Shaping a minibinder against a Hymenobacter lipocalin-like protein

A proline, the first in a Pro-Gly-Pro loop, marked the site on our target, a lipocalin-like domain-containing protein from Hymenobacter. Nearby strands offered nonpolar side chains mixed with charged ones.

The target sequence was: MKKQILRFALALASLVTLVVERGNAQADAPRLTMQELQLLTQQWEQGQLTYANEASARPVAIRSGLNGMSPGPNAFVLDYIYQQPEGGMVKEFDKLWLARDGRSVRWDDAQLQLRSKTRLPDGRLQAVFEGSGREMGQPCELRRVLTLGSQKLEISKEVRRANTTTFVALARYEFTR

The starting binder, 63 residues long, was: SKAKELARELMKKYGASGEIYFNPEKYSDEEIIEKFKKIAELYKEDEDPEFLEFLKSKLEELA

The predicted pose of the binder on its target:
């Protein structure tokens, strides 16, 4: 009897919590501004890309820089520069469009929703975006994590494949200055 | 120069930011124009047609 009463009370508390959280989510749902993302538009000359080859369990690390910009309203272009060990330079870019309400972003061709915005203990701002997409032509869930600080900037690109429960990092950028 | 003036206009009108907008004097006019041409190529037709039309029009004036 007490266990059933406790479960019923927890279920009622969960229902009330769901109503309150849904209302709070609409009023307090995380939003980003262009200003909060401005560290992406700075020049980050020191950094590293760590990525996984899915045919191999070994991560690969290469030197990387980021020269990002905001070329117009609500947009970012992230120019990555990779230094190959043999002396060559490789460039790659991301396009980001922040929605006007700040609650979603289009990251290249993927529409991602802002799931959380958190101030970390070290003072950095962390934003987590998630949405459906494709990796190697296969449907998957995508996650992008931005961790923004004046001296350290991180970008993580993760996927969760069909029939799996865990996001796996495909690429992680770490920049310092 | 007209290329550097475009960089300043993009900052003022559209809030553009980044190295080429903060320090345009470090770059030649040709480097600035090439960067803006690349930006115009990155925009799909439906992504911000008013901005894209403005940028393309300005690039035509610089050609």
């Amino acid at each position: 009897m007490k266990k059933q009463i406790l479960r019923f009370a927890l279920a009622l508390a969960s229902l009330v919590t769901l109503v309150v959280e849904r209302g709070n989510a609409q009023a307090d749902a995380p939003r980003l501004t262009m200003q909060e993302l401005q560290l992406l538009t700075q020049q980050w000359e020191q950094g590293q890309l760590t990525y996984a080859n899915e045919a191999s369990a070994r991560p690969v690390a290469i030197r990387s820089g980021l020269n990002g910009m905001s070329p117009g309203p609500n947009a970012f272009v992230l120019d990555y520069i990779y230094q190959q060990p043999e002396g060559g330079m490789v460039k790659e870019f991301d396009k980001l469009w922040l929605a006007r309400d700040g609650r979603s972003v289009r990251w290249d061709d993927a529409q991602l929703q802002l799931r959380s915005k958190t101030r970390l203990p070290d003072g950095r701002l962390q934003a987590v975006f998630e949405g459906s997409g494709r990796e190697m032509g296969q449907p998957c869930e995508l996650r992008r994590v931005l961790t923004l600080g004046s001296q350290k900037l991180e970008i993580s690109k993760e996927v969760r494949r069909a029939n799996t429960t865990t996001f796996v990092a495909l690429a992680r950028y770490e920049f310092t200055r | 120069s007209k290329a550097k003036e475009l960089a300043r206009e993009l900052m003022k009108k559209y809030g553009a930011s980044g190295e080429i907008y903060f320090n345009p004097e470090k770059y030649s006019d040709e480097e600035i124009i090439e960067k803006f041409k690349k930006i115009a190529e990155l925009y799909k037709e439906d992504e911000d047609p008013e901005f894209l039309e403005f940028l393309k029009s300005k690039l035509e004036e610089l050609a």

Every structure and every effect on binding here came from computation, and none from experiment.

At the start, the binder's Ala16, Tyr21, Ile39 and Phe51 surrounded that target proline, Pro71. Each candidate made two substitutions in the running best.

We begin with Y21Q and Y43L, which were predicted to weaken binding greatly. The binder's loop residue Tyr21 had rested against target Met69 and Pro71, while Tyr43, in its second helix, had grazed the proline loop. With both rings gone, no reliable pose emerged.

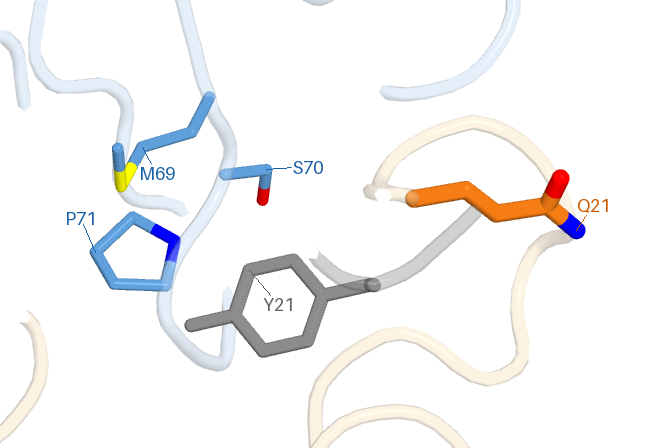
Y21Q is overlaid on the earlier pose, with the old side chain gray, the new one orange, and target Met69, Ser70 and Pro71 blue. Each close-up shows one of several predicted models, with close polar atoms joined by dashes; the discussion ignores those that don't recur across predictions.

For S17Y with L42H, the predicted effect was strongly negative. Binder Ser17, in a loop, had hydrogen-bonded to target Gln38 and Ser70, and Leu42, in the second helix, had lain against target Val77, Phe93 and Lys95. Either new ring may have fitted poorly, but the candidate could not be placed with confidence.

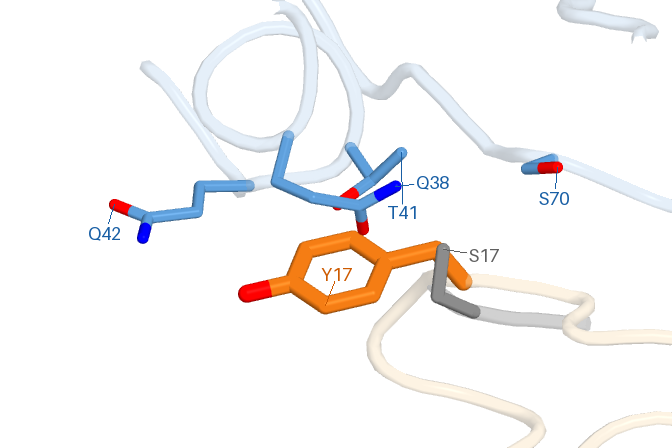
S17Y is overlaid on the earlier pose beside target Gln38, Thr41, Gln42 and Ser70.

F22R with L42M was predicted to strengthen binding. Where the binder's loop residue Phe22 had only brushed target Thr41, arginine, a good hydrogen-bond donor, bonded to its backbone. Binder Met42 kept the nonpolar contacts with target Val77 and Phe93 and a backbone hydrogen bond with Lys95. Neither substitution was tested alone, and both entered the running best.

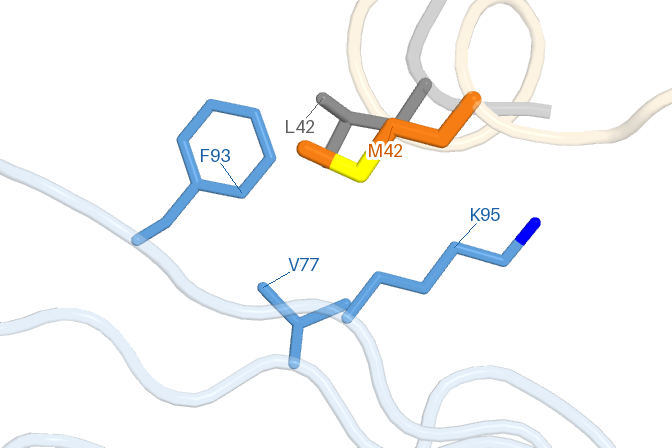
L42M is shown with target Val77, Phe93 and Lys95.

S17N with R22V had a large negative predicted effect. Both original binder residues had touched target Thr41, and a valine side chain cannot replace arginine's hydrogen bond. Without a dependable pose, that explanation remained tentative.

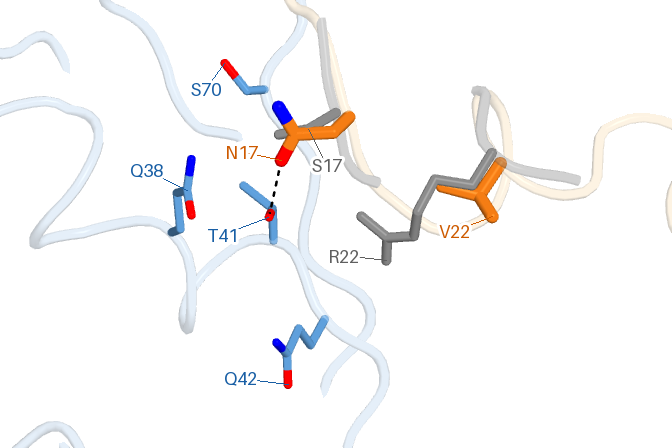
S17N and R22V appear with target Gln38, Thr41, Gln42 and Ser70.

K26R with K35M was predicted to weaken binding. Binder position 26 made no lasting contact either way. In the second helix, Met35 still touched target Met69 but lacked lysine's salt bridge to target Asp79, so the missing charge was the likelier cause.

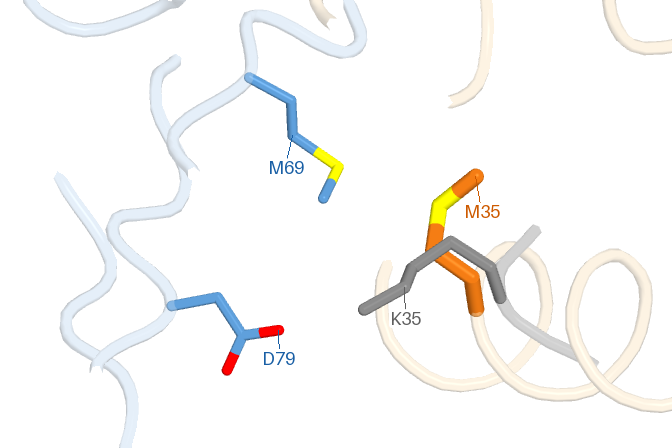
K35M is shown beside target Met69 and Asp79.

The predicted effect of E19S with M42E was negative. The binder's loop gained a hydrogen bond from Ser19 to target Gln43, but Glu42 lost methionine's contact with target Val77. A carboxylate may have suited that nonpolar patch poorly, although other contacts shifted too.

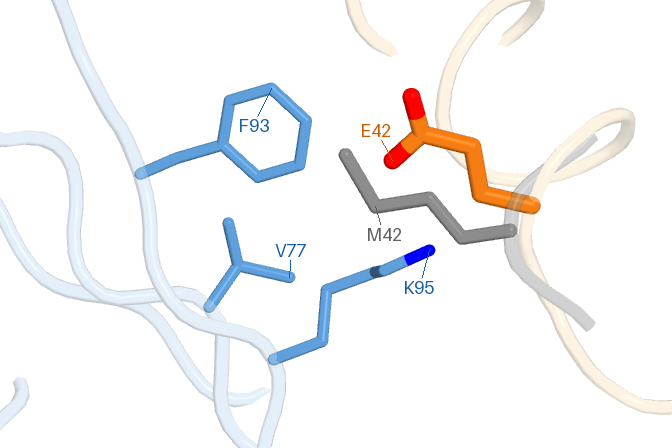
M42E appears with target Val77, Phe93 and Lys95.

Y14I with M42V was predicted to weaken binding sharply. Tyr14, in the binder's first helix, had only skimmed target Gly72 and Pro73. Short, branched valine might not reach target Val77 and Phe93 as methionine had, and it is less suited to a helix, but there was no trustworthy pose to check.

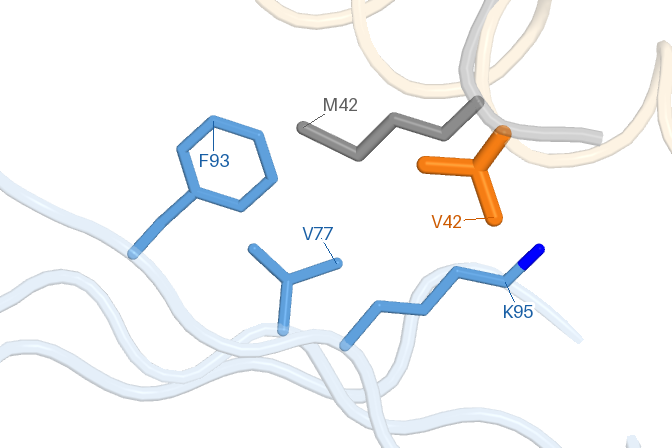
M42V is overlaid on the earlier pose near target Val77, Phe93 and Lys95.

For S17D with D46S, the predicted effect was strongly positive. Binder Asp17 hydrogen-bonded to target Thr41 instead of Gln38 and kept the backbone pairing with Ser70. In another binder loop, Ser46 met target Trp97, where Asp46 had lacked a steady partner. Binder Tyr43 also settled against target Pro71 and bonded to the Gly72 backbone, suggesting a closer overall fit. Both substitutions joined the running best, sharing the credit.

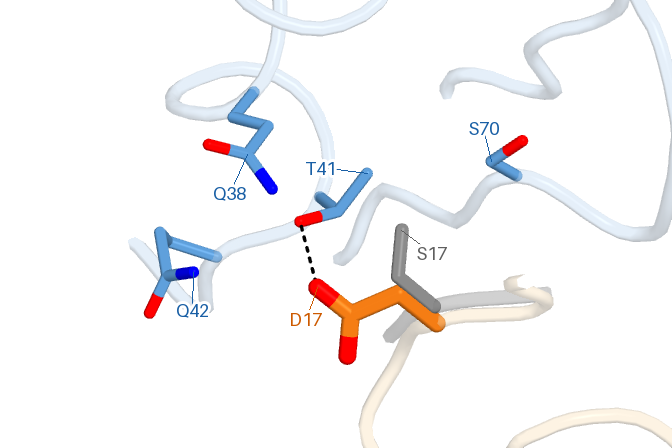
S17D is shown with target Gln38, Thr41, Gln42 and Ser70.

Y14F with D48E left predicted binding about the same. Binder position 14 loosened its contact with target Pro73, while the longer Glu48 reached from a binder loop to that proline and hydrogen-bonded to target Asn74. Loss and gain may have cancelled, and the running best stood.

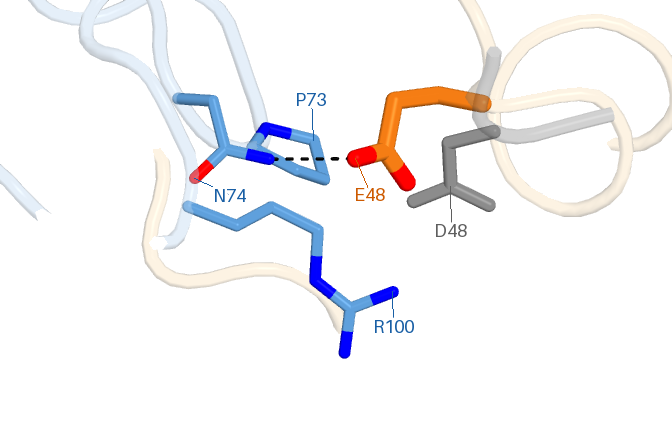
D48E appears beside target Pro73, Asn74 and Arg100.

G18T with E45W was predicted to weaken binding greatly, and gave no reliable pose. Binder Glu45, in the second helix, had made a salt bridge to target Lys95 and a hydrogen bond to Trp97. Tryptophan removed that charge, while threonine may have crowded the binder loop where Gly18 had lightly touched target Thr41, Gly68 and Met69.

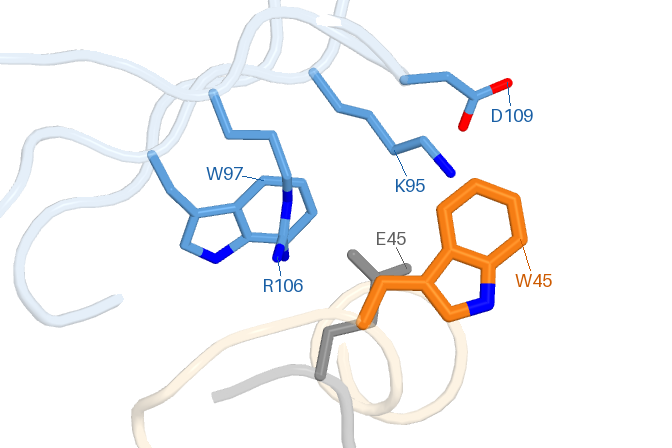
E45W is shown with target Lys95, Trp97, Arg106 and Asp109.

The predicted effect of E45D with E47D was roughly neutral, and neither was kept. The binder's shorter Asp45 lost the bonds to target Lys95 and Trp97, and its previously unengaged position 47 merely grazed target Arg100. Those Glu45 bonds therefore seemed dispensable.

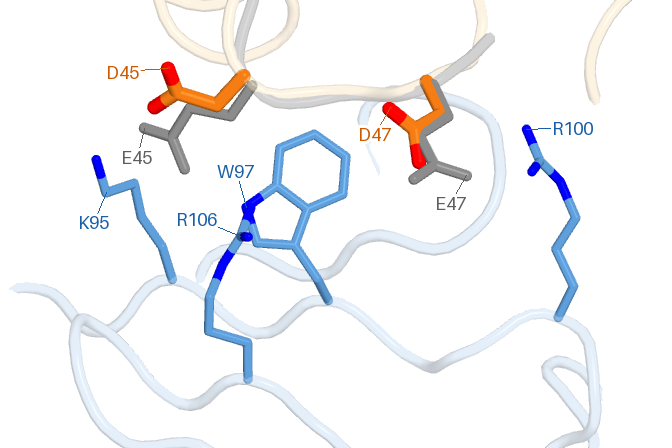
E45D and E47D appear with target Lys95, Trp97, Arg100 and Arg106.

E47D with D48E made little difference to predicted binding. These binder loop positions, scarcely involved before, now both engaged target Arg100, and Glu48 also reached target Pro73 and Asn74. The contacts did not explain the lack of gain, and the running best stayed.

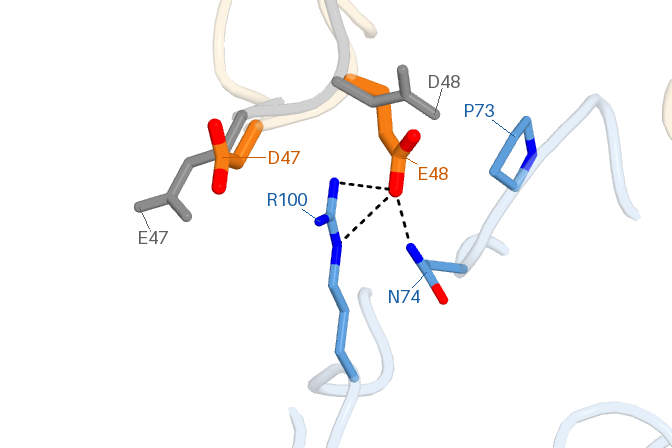
D48E and E47D are shown near target Pro73, Asn74 and Arg100.

R22K with Y43F had a strongly negative predicted effect. Binder Lys22 lost arginine's bond to target Thr41. Binder Phe43 still lay against target Pro71, Ala75 and Trp97 but, lacking a hydroxyl, no longer bonded to the Gly72 and Pro73 backbone. Either loss could have mattered, conservative as these substitutions looked.

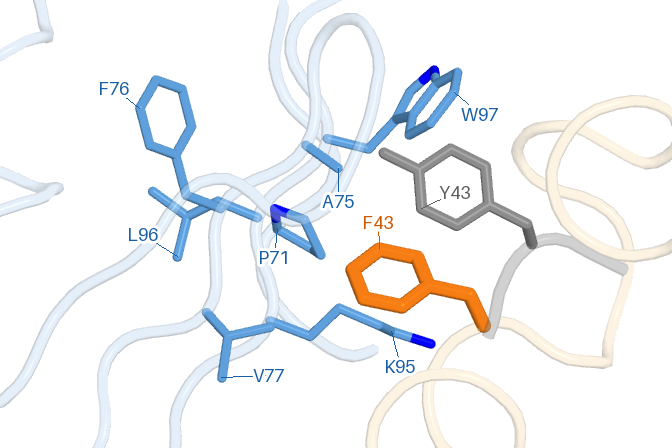
Y43F is shown among target residues including Pro71, Ala75, Val77 and Trp97.

With E19S and E45D, predicted binding was essentially unchanged, and neither was carried forward. Binder Ser19 touched target Gln43 as glutamate had, and binder Arg22 gained a hydrogen bond there. Asp45 again gave up the links to target Lys95 and Trp97 at no evident cost.

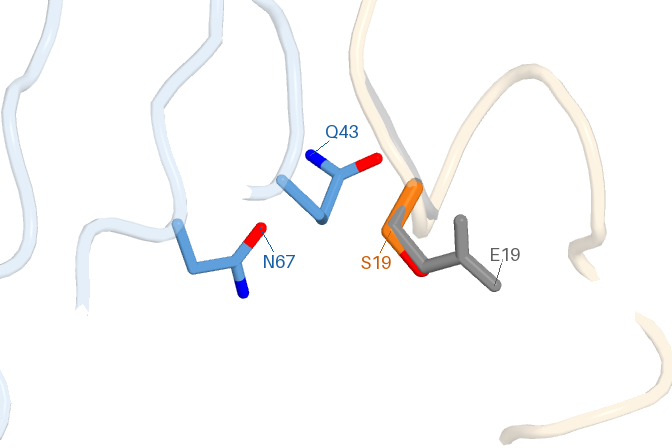
E19S appears beside target Gln43 and Asn67.

E45P with S46N was predicted to weaken binding severely. Both binder positions lost their contacts, including those with target Trp97. Binder Tyr43 slipped from target Pro71, and binder Lys44 approached the like-charged target Arg106. Proline, which lacks a backbone NH, may have distorted the end of the second helix.

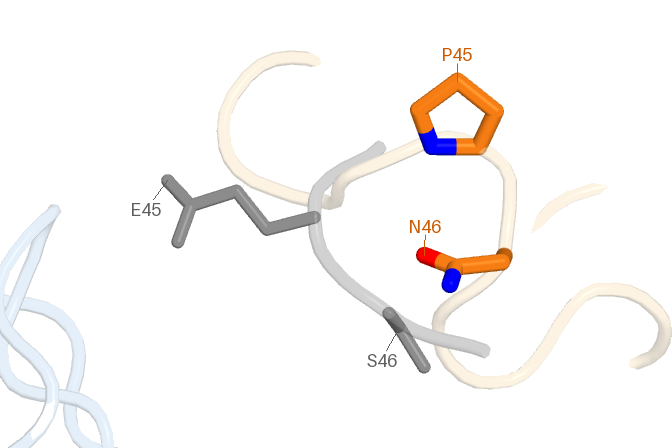
E45P and S46N are shown with the old binder overlaid on the new pose and no target residue near enough to draw.

For Y21F with M42K, the predicted effect was large and negative. Binder Phe21 still met target Pro71, and Lys42 even formed a salt bridge with target Asp79. However, binder Tyr43 traded its bonds to the target's Gly72 and Pro73 backbone for one to Phe76. That shift, or a charge beside nonpolar residues, may have outweighed the bridge.

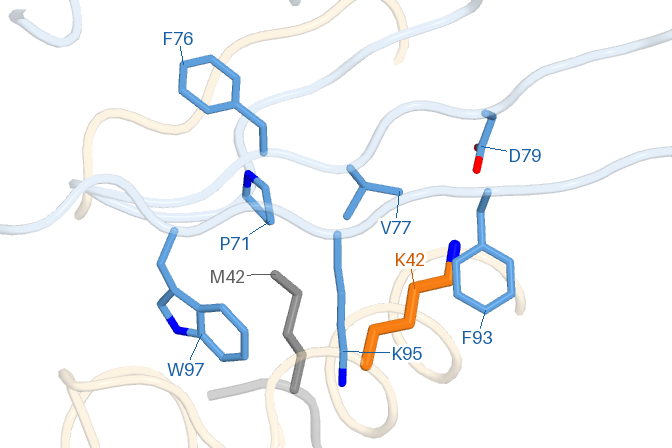
M42K appears among target residues including Val77, Asp79, Phe93 and Lys95.

A16L with R22M was predicted to weaken binding greatly. The binder's bulkier Leu16 touched target Gly72 instead of Pro71, and Met22 lost the bond to target Thr41. Binder Asp17 also lost its backbone pairing with target Ser70, suggesting that this binder loop had been displaced.

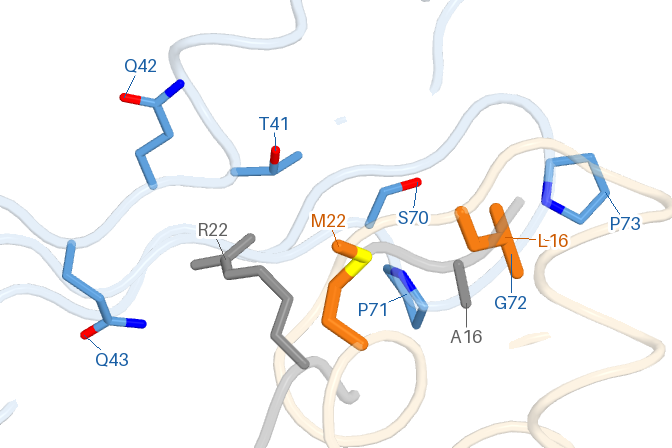
A16L and R22M are shown with target residues including Thr41, Ser70, Pro71 and Gly72.

The best design overall carried S17D, F22R, L42M and D46S. Its interface was confidently modelled, and it was predicted to bind far better than the start.

Its sequence was: SKAKELARELMKKYGADGEIYRNPEKYSDEEIIEKFKKIAEMYKESEDPEFLEFLKSKLEELA

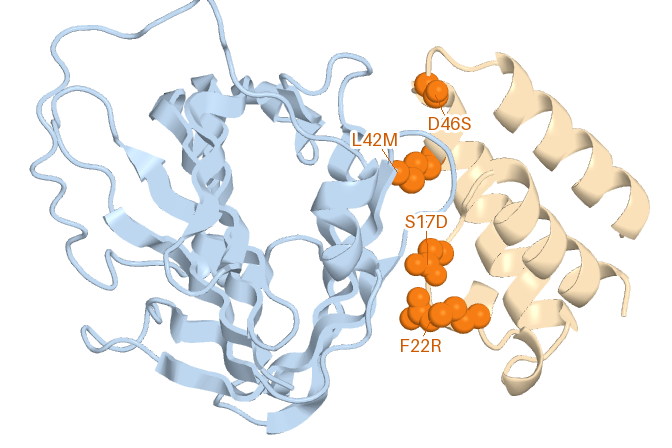
The final complex has the target in pale blue and the binder in pale orange, with side chains changed from the start as orange spheres.

So what did this target want? The predictions favored enclosing its proline loop with the binder's small Ala16, aliphatic Ile39 and aromatic Tyr14, Tyr21, Tyr43 and Phe51, with Tyr43 also hydrogen-bonding to the loop's backbone. Beside target Thr41, they favored the binder's Asp17 and Arg22; every candidate that replaced that arginine fared much worse, though always alongside another substitution. Over the target's strands, they favored a long, nonpolar Met42 against Val77, a positive Lys35 facing Asp79 and a small Ser46 by Trp97.

With the same caution about paired substitutions, the predictions argued against added bulk at binder positions 16 and 18, a charged or short branched side chain at 42, and proline or tryptophan at 45. Extra polar contacts from positions 47 and 48 brought no predicted gain. Above all, the predictions favored a binder that held the proline loop closely and kept its hydrogen bonds to the target's backbone.